# Mutating a nanobody against a Runella nuclear transport factor 2 family protein

The target was a nuclear transport factor 2 family protein from Runella.

Target sequence: MNTTKNIQLVQNNYTAFGKGDMDTFFGNLSDNFVWEALYPEMVPYGGMYQGKQQVGTMLQSMGSNLDIRMFSPEEFFVNQNKVVVIGQETATVKNTGKTYHQRWVHIWEVDENNKLTRITSYNDTDAIKEAFFK

Starting nanobody, numbered sequentially rather than by an antibody scheme: QVQLQESGGGLVQPGGSLRLSCAASGSTISGYDMGWYRQPPGKQREWVATIDKRGRTDYADSVKGRFAISRDNAKNTVYLQMNDLKPEDTAVYYCNALVRFITSWGQGTQVTVSS

Modelled complex:
Amino acid sequence: MNTTKNIQLVQNNYTAFGKGDMDTFFGNLSDNFVWEALYPEMVPYGGMYQGKQQVGTMLQSMGSNLDIRMFSPEEFFVNQNKVVVIGQETATVKNTGKTYHQRWVHIWEVDENNKLTRITSYNDTDAIKEAFFK
Amino acid sequence: QVQLQESGGGLVQPGGSLRLSCAASGSTISGYDMGWYRQPPGKQREWVATIDKRGRTDYADSVKGRFAISRDNAKNTVYLQMNDLKPEDTAVYYCNALVRFITSWGQGTQVTVSS
């Protein structure tokens, strides 16, 4: 399996999303794509989302709750079909007006057809919980 | 594409002040949320301050009351006024600009707080 290709696919998907190129973003996902979003219970866009329609709903929920101030994928590591990305985010929670800053980890999985099959998003749950609280 | 260049760093004694500038080119900053981040020696980059396109500011707890971020859209520049500097403020300071999910970074300016 070409590990350079897997990193490039993940990098391209972050770029597509950042530009609002949703056709490319969703086109890179398998039909059975799964997003496991590990957030504190009070965060409305946490949990498991299966398939492109549910992922779209999750992204709309995230956008209605947050003003992103900074989002920066920074370190990329690959082992076979998994790409681990460490990055940072600063966001303001719209309902509370509170700003949080976190380092996050995304673990992407790639199949043999160059489709993304899974993302697990790990978050600084205390930082986010504090910003959502009140 | 916006390009960012920081300046104003240097060596300063504890209790001193510095003003950092972030000059933007290639695009106007009026549509961008702007921020300052810093990377202390041997540590990871950490958030310092943000100023949104409407001028609303927010700060990390460690710098609240000592640092002030501002923007001058006519000069296409963002500033960080740093007062009452402490040795733990020693870092490379980076400016950033965000539109949608695209973050652009400057190259950084060194601030050293030492006796």

All structures and effects on binding described here were computed predictions, not measurements.

## 1. Arg100Ser

Binding was first examined for the Arg100Ser variant, and the prediction was a loss relative to the starting design, which remained the baseline. Arg100, in the binder's CDR3 loop, had only grazed target Gly18 and Lys19. With a short, neutral serine there, the nanobody could not be placed reliably, so the contacts left the loss unexplained.

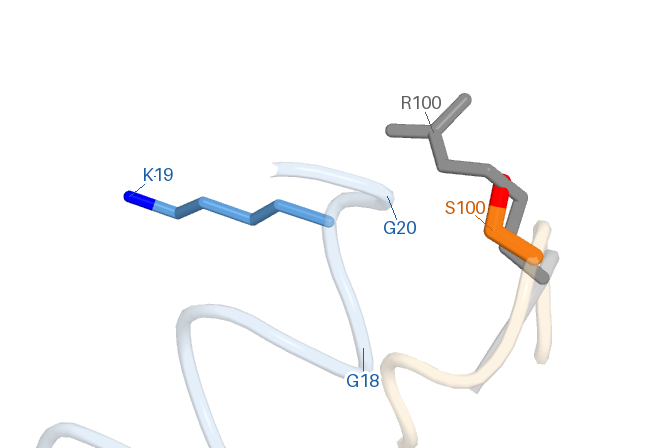
Arg100Ser near target Gly18, Lys19 and Gly20, with the old side chain gray, the new one orange and target residues blue. Only one of the repeated predictions is pictured each time, with dashes for its possible hydrogen bonds; only those that persist from model to model count as bonds in the text.

## 2. Arg56Glu

According to the prediction, Arg56Glu bound about as well as the baseline, and it was not kept. In CDR2, Arg56 had hydrogen-bonded to the backbone of target Gly97 while lying near another positive charge, target Arg69. Glutamate made no consistent contact. Relief from repulsion may have offset the lost bond.

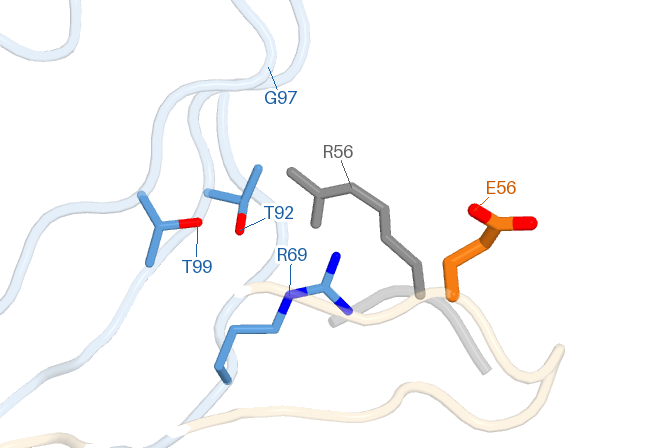
Arg56Glu beside target Arg69, Thr92, Gly97 and Thr99.

## 3. Thr103Ser

When it came to Thr103Ser, predicted binding got much better, and this variant became the baseline. Both side chains at this CDR3 position hydrogen-bonded to the backbone of target Phe71, so the contact changes lay elsewhere. Binder Asn96 now rested against target Met70, and binder Arg100 against target Lys19, also bonding to its backbone.

In CDR2, Asp52 lost its salt bridge to target Arg69, Arg56 no longer lay near that charge, and Asp58 stopped packing against target Thr99. Serine is threonine without a methyl group, and shedding that bulk may have let CDR3 settle more favorably while preserving the hydroxyl.

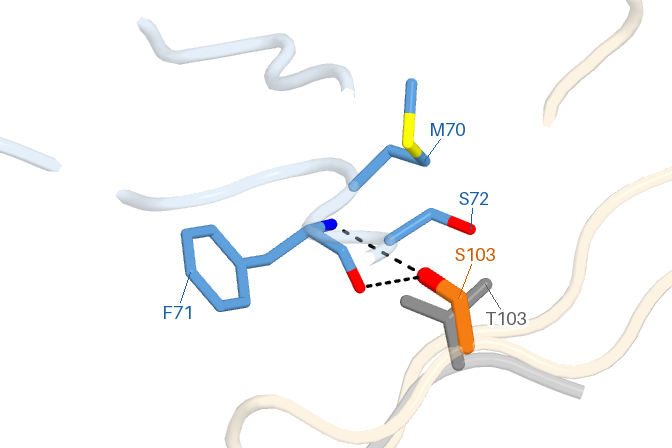
Thr103Ser with target Met70, Phe71 and Ser72.

## 4. Phe101Lys

Owing to Phe101Lys, the modelled complex weakened, and phenylalanine stayed. Its ring, in CDR3, had lain against target Phe17, Gly18 and Ile68. Lysine retained the first two contacts and a backbone hydrogen bond to Gly18, but lost Ile68. Although binder Ile102 and Ser103 picked up contacts, a flexible, charged chain was probably a poor substitute for a ring on this hydrophobic patch.

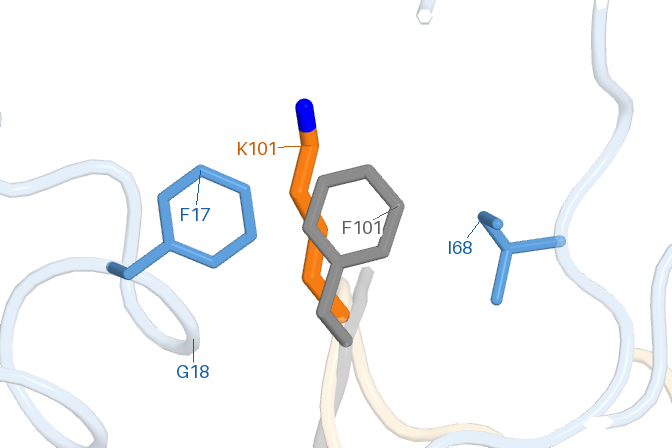
Phe101Lys alongside target Phe17, Gly18 and Ile68.

## 5. Asp52Glu

The predicted outcome of Asp52Glu was a large loss of binding, leaving the baseline unchanged. Asp52, in CDR2, had scarcely reached target Arg69, whereas the longer glutamate packed against it and formed a salt bridge. However, binder Arg56 was again close to that arginine. Repulsion or crowding may have outweighed the new attraction, a reminder that an added salt bridge need not help.

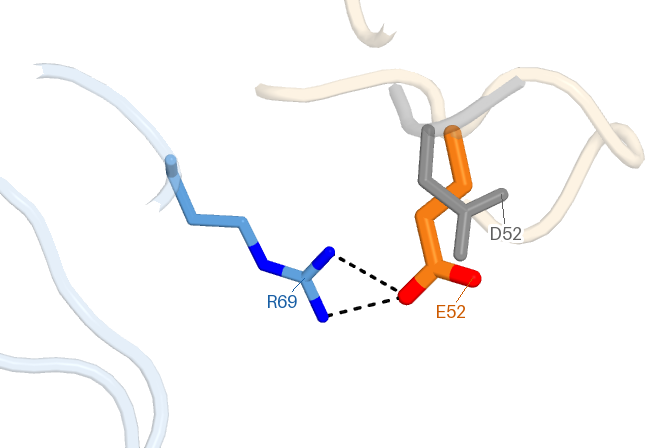
Asp52Glu next to target Arg69.

## 6. Ser103Tyr

For Ser103Tyr, computed binding fell far below the baseline, so serine was retained. The serine had hydrogen-bonded to the backbone of target Phe71, while the tyrosine variant had no dependable binding arrangement. Tyrosine also carries a hydroxyl, but at the end of a large ring. Together with the advantage of serine over threonine, this suggested a site with little spare room.

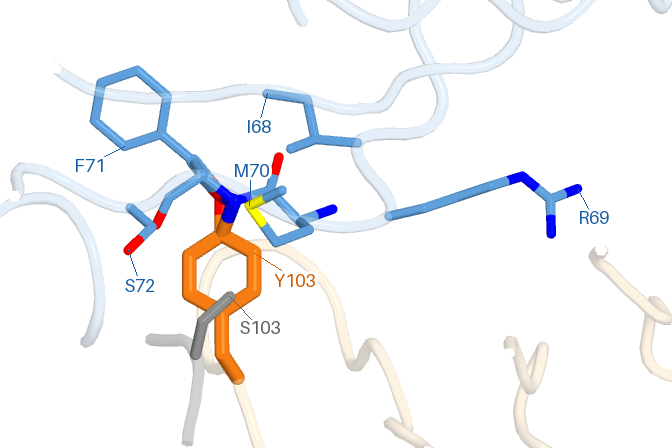
Ser103Tyr beside the target stretch from Ile68 to Ser72.

## 7. Arg100Tyr

The Arg100Tyr variant was predicted to bind worse than the baseline and was set aside. Like arginine, tyrosine lay against target Gly18 and Lys19, but it lacked the hydrogen bond to the Lys19 backbone. Nearby, binder Phe101 lost contact with target Ile68, and binder Ile102 traded target Lys19 for Pro73. Arginine's flexible reach and hydrogen-bond donors may have suited this spot better than either a rigid ring or a short serine.

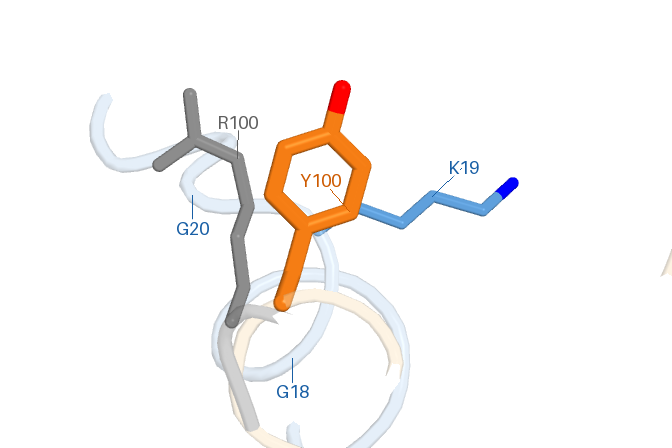
Arg100Tyr with target Gly18, Lys19 and Gly20.

## 8. Val99Ala + Arg100Gln

With Val99Ala + Arg100Gln, predicted binding got much worse, and neither CDR3 mutation was kept. At binder position 99, valine and alanine both only brushed target Gly18. Binder Gln100 stayed against target Lys19 but lost arginine's packing against Gly18, and bonded to the backbone of Gly20 instead of Lys19. Either this shift or reduced support for the loop from alanine could have been responsible.

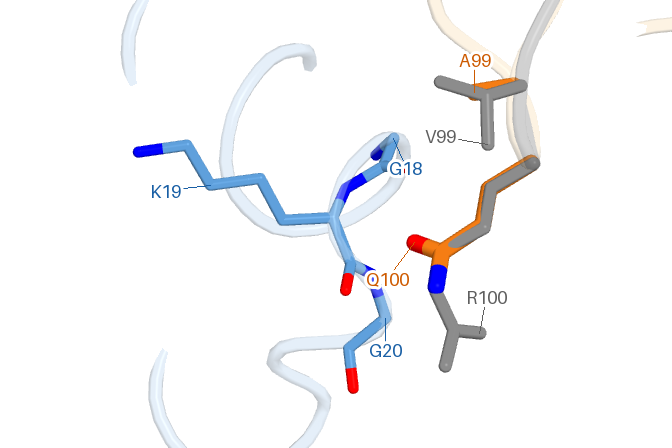
Val99Ala + Arg100Gln near target Gly18, Lys19 and Gly20.

## 9. Asp58His

Asp58His greatly weakened the modelled complex, and the baseline stood. In CDR2, Asp58 had hydrogen-bonded to target Thr99, while histidine made only glancing contact with target Arg69, Thr92, Gly97 and Thr99. Binder Asp52 regained its salt bridge, but binder Asn96 left target Met70. The bulkier ring apparently could not replace a compact carboxylate as the threonine's partner.

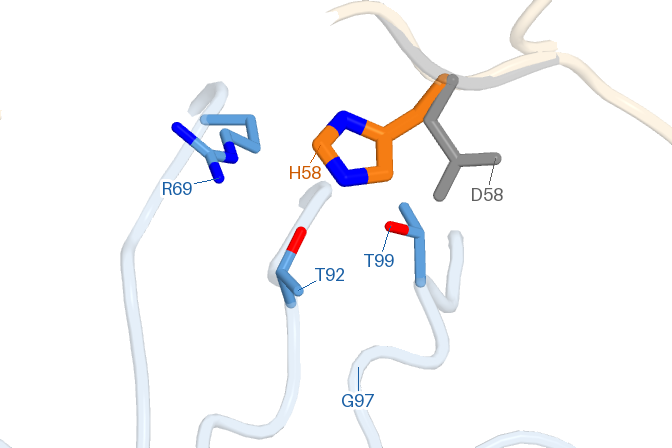
Asp58His among target Arg69, Thr92, Gly97 and Thr99.

## 10. Leu98Tyr

The outcome of Leu98Tyr was a large predicted loss of binding, so leucine remained. Tyrosine preserved this CDR3 residue's contacts with target Ile68, Arg69 and Met70 and added Phe71. Yet binder Asn96 and Arg100 lost their packing against target Met70 and Lys19, respectively, and binder Phe101 lost its backbone bond to target Gly18. Accommodating the ring probably disturbed the surrounding loop.

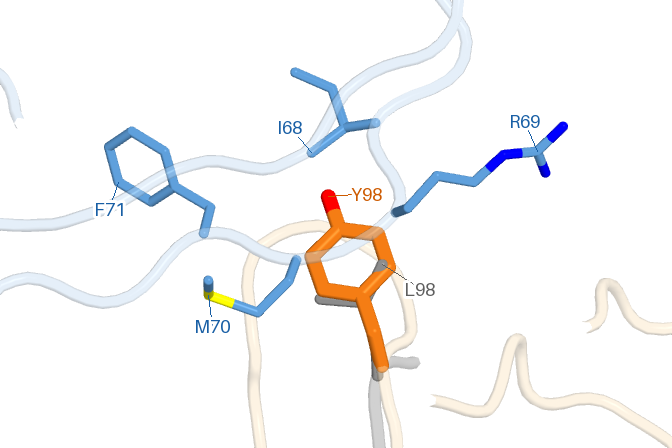
Leu98Tyr beside target Ile68, Arg69, Met70 and Phe71.

## 11. Asp52Ser + Ile102Leu

Binding was next computed for Asp52Ser + Ile102Leu, and the result was a gain, so both mutations entered the baseline. Serine, like aspartate, hardly met target Arg69, and leucine in CDR3 lay against target Gly18 and Lys19 as isoleucine had. Elsewhere, binder Asp58 regained its packing against target Thr99, and binder Arg56 bonded to the target Gly97 backbone, though again near Arg69. A smaller residue at binder position 52 may have helped CDR2 settle, but neither mutation was tested alone.

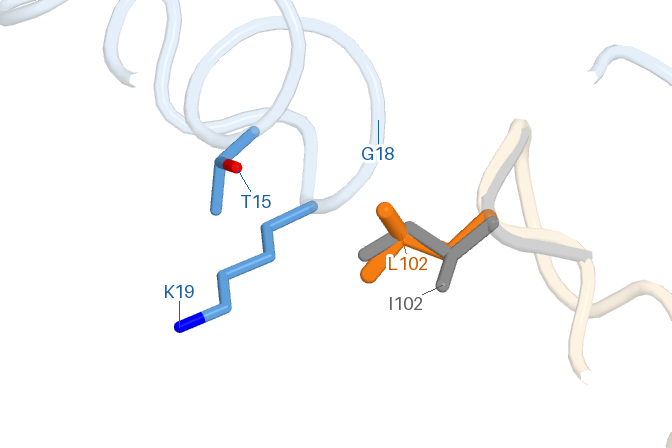
Ile102Leu with target Thr15, Gly18 and Lys19.

## 12. Leu98Glu

According to the prediction, Leu98Glu bound far worse than the baseline, and it was dropped. Leucine had nestled against target Ile68, Arg69 and Met70, but the glutamate variant's placement was too uncertain to assign contacts. Despite the nearby arginine, stripping water from a carboxylate at this partly hydrophobic site may have been too costly.

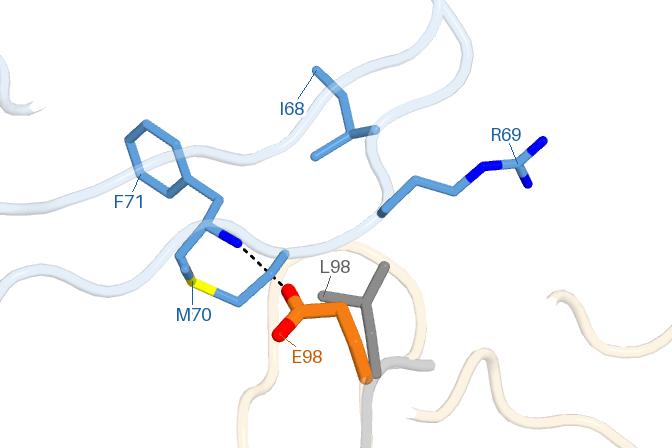
Leu98Glu near target Ile68, Arg69, Met70 and Phe71.

## 13. Asp58Gly + Arg100Tyr

As for Asp58Gly + Arg100Tyr, predicted binding got much worse, and the baseline was unchanged. Binder Asp58 had leaned on target Thr99, and binder Arg100 on target Lys19. No trustworthy arrangement emerged for the variant. Arg100Tyr had already been unfavorable on an earlier baseline, and glycine removes a side chain while loosening the backbone, but their shares of the loss could not be separated.

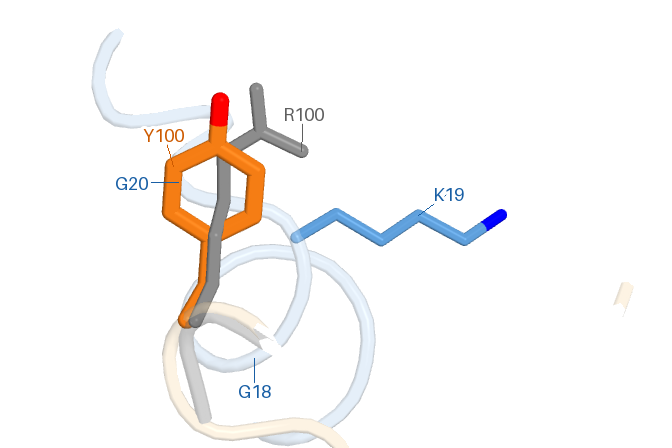
Arg100Tyr alongside target Gly18, Lys19 and Gly20.

## 14. Leu98Asn

Owing to Leu98Asn, the modelled complex strengthened, and this variant became the baseline. Asparagine gave up leucine's contact with target Ile68, kept Arg69 and Met70, and added a hydrogen bond to the Phe71 backbone. A neutral amide of roughly leucine's size could plausibly satisfy that backbone without crowding the loop.

Other contacts adjusted too. Binder Asp33 packed against target Arg69, and binder Phe101 against target Phe71. The backbone of target Gly18 now bonded to binder Arg100 instead of Phe101, and binder Leu102 lost contact with target Lys19.

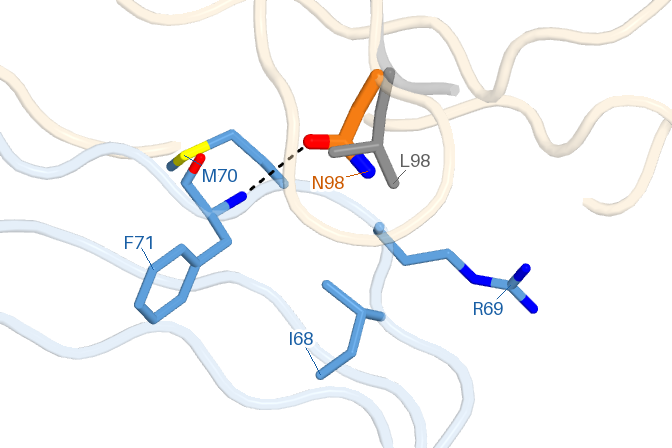
Leu98Asn with target Ile68, Arg69, Met70 and Phe71.

## 15. Leu102Gln

The outcome of Leu102Gln was no real change in predicted binding, so leucine stayed. Both residues rested against target Gly18, and binder Phe101 recovered its backbone bond to that glycine. Since a polar side chain served about equally well, this position did not seem to depend on hydrophobic burial.

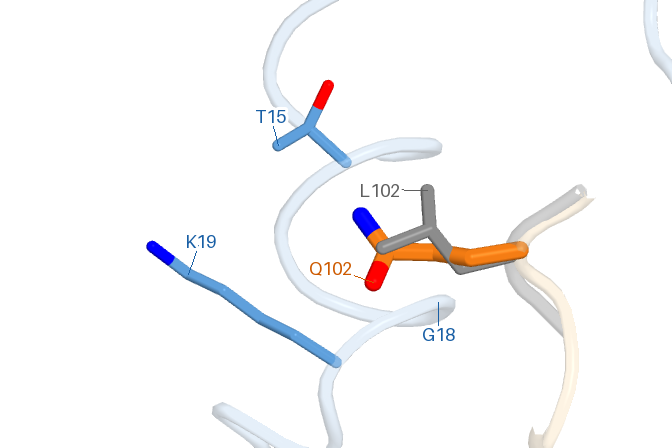
Leu102Gln beside target Thr15, Gly18 and Lys19.

## 16. Asp33Glu + Asn98Ser

For Asp33Glu + Asn98Ser, the computed result was a loss of binding relative to the baseline, and neither mutation was carried forward. In CDR1, glutamate preserved aspartate's packing and salt bridge with target Arg69. Binder Ser98 only skimmed target Arg69, Met70 and Phe71, without asparagine's hydrogen bond. Serine may have been too short, although a cost from Asp33Glu could not be excluded.

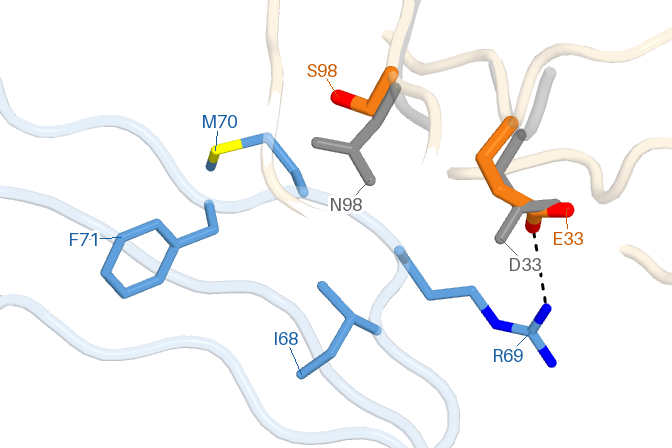
Asp33Glu + Asn98Ser near target Ile68, Arg69, Met70 and Phe71.

## 17. Asn98Asp

The Asn98Asp variant was predicted to bind far worse than the baseline, so asparagine remained. Aspartate kept the packing against target Arg69 and Met70 and a bond to the Phe71 backbone. Only the bond from binder Arg100 to target Gly18 disappeared, which hardly explained so large a loss. Because the two side chains are nearly identical in shape, the likelier cause was burial of a negative charge, as suspected for glutamate.

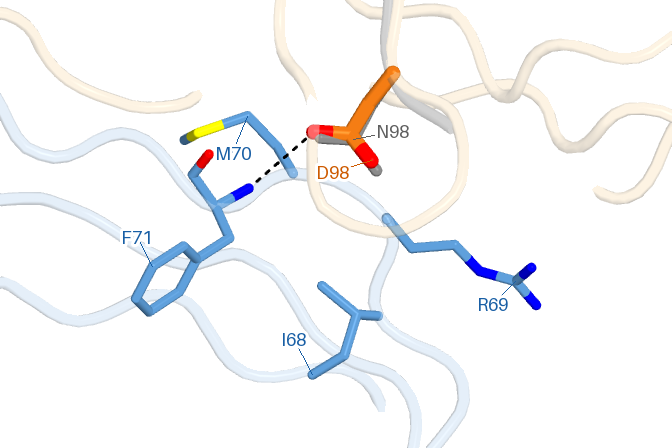
Asn98Asp alongside target Ile68, Arg69, Met70 and Phe71.

## 18. Ser52Ala

When it came to Ser52Ala, predicted binding stayed about where it was, and serine was kept. Neither residue made more than slight contact with target Arg69, suggesting that the hydroxyl contributed little and that a small, neutral side chain was sufficient.

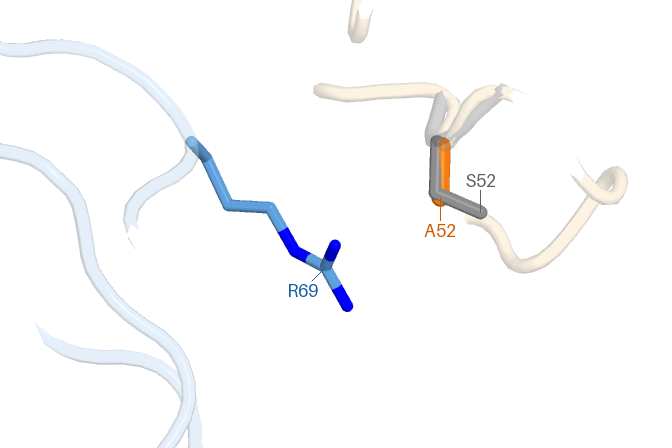
Ser52Ala next to target Arg69.

## The resulting design and the target's preferences

The best design overall carried Asp52Ser + Leu98Asn + Ile102Leu + Thr103Ser. It was predicted to bind far better than the starting nanobody, and its interface was modelled with confidence.

Final sequence: QVQLQESGGGLVQPGGSLRLSCAASGSTISGYDMGWYRQPPGKQREWVATISKRGRTDYADSVKGRFAISRDNAKNTVYLQMNDLKPEDTAVYYCNANVRFLSSWGQGTQVTVSS

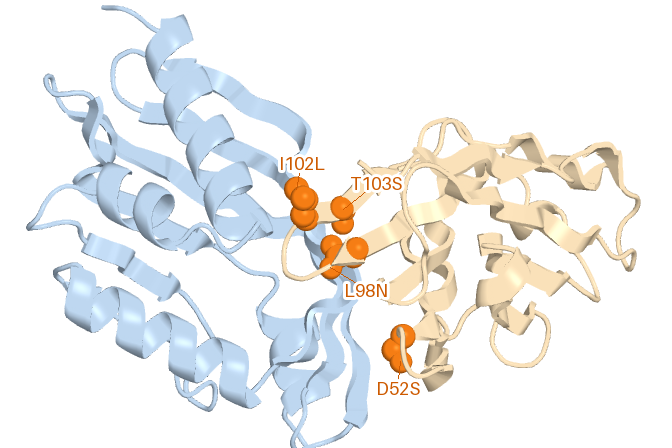
The final complex, with the target pale blue, the binder pale orange and side chains that differ from the start as orange spheres.

The predictions favored compact, neutral polar residues facing the backbone of target Phe71, namely asparagine at binder position 98 and serine at 103. They also favored the binder's aromatic Phe101 against target Phe17, Ile68 and Phe71, its long Arg100 reaching the backbone near target Gly18, and its Asp58 bonding to target Thr99. Binder position 52 accepted serine or alanine, 56 arginine or glutamate, and 102 leucine or glutamine.

Unchanged residues completed the modelled interface, though their individual importance was not tested. Binder Asp33 and Arg45 formed salt bridges with target Arg69 and Glu74, respectively, binder Gln44 bonded to target Arg103, and binder Asn96 rested on target Met70. The framework aromatics Tyr37, Trp47 and Trp105 together covered target Met70, Ser72, Thr90, Thr99 and His101.

In the binder, the predictions argued against tyrosine at 98 or 103, negative charge at 98, lysine at 101, glutamate at 52, histidine at 58, and serine or tyrosine at 100. Overall, they favored modestly sized residues that satisfied the target's backbone over larger ones that merely added contacts.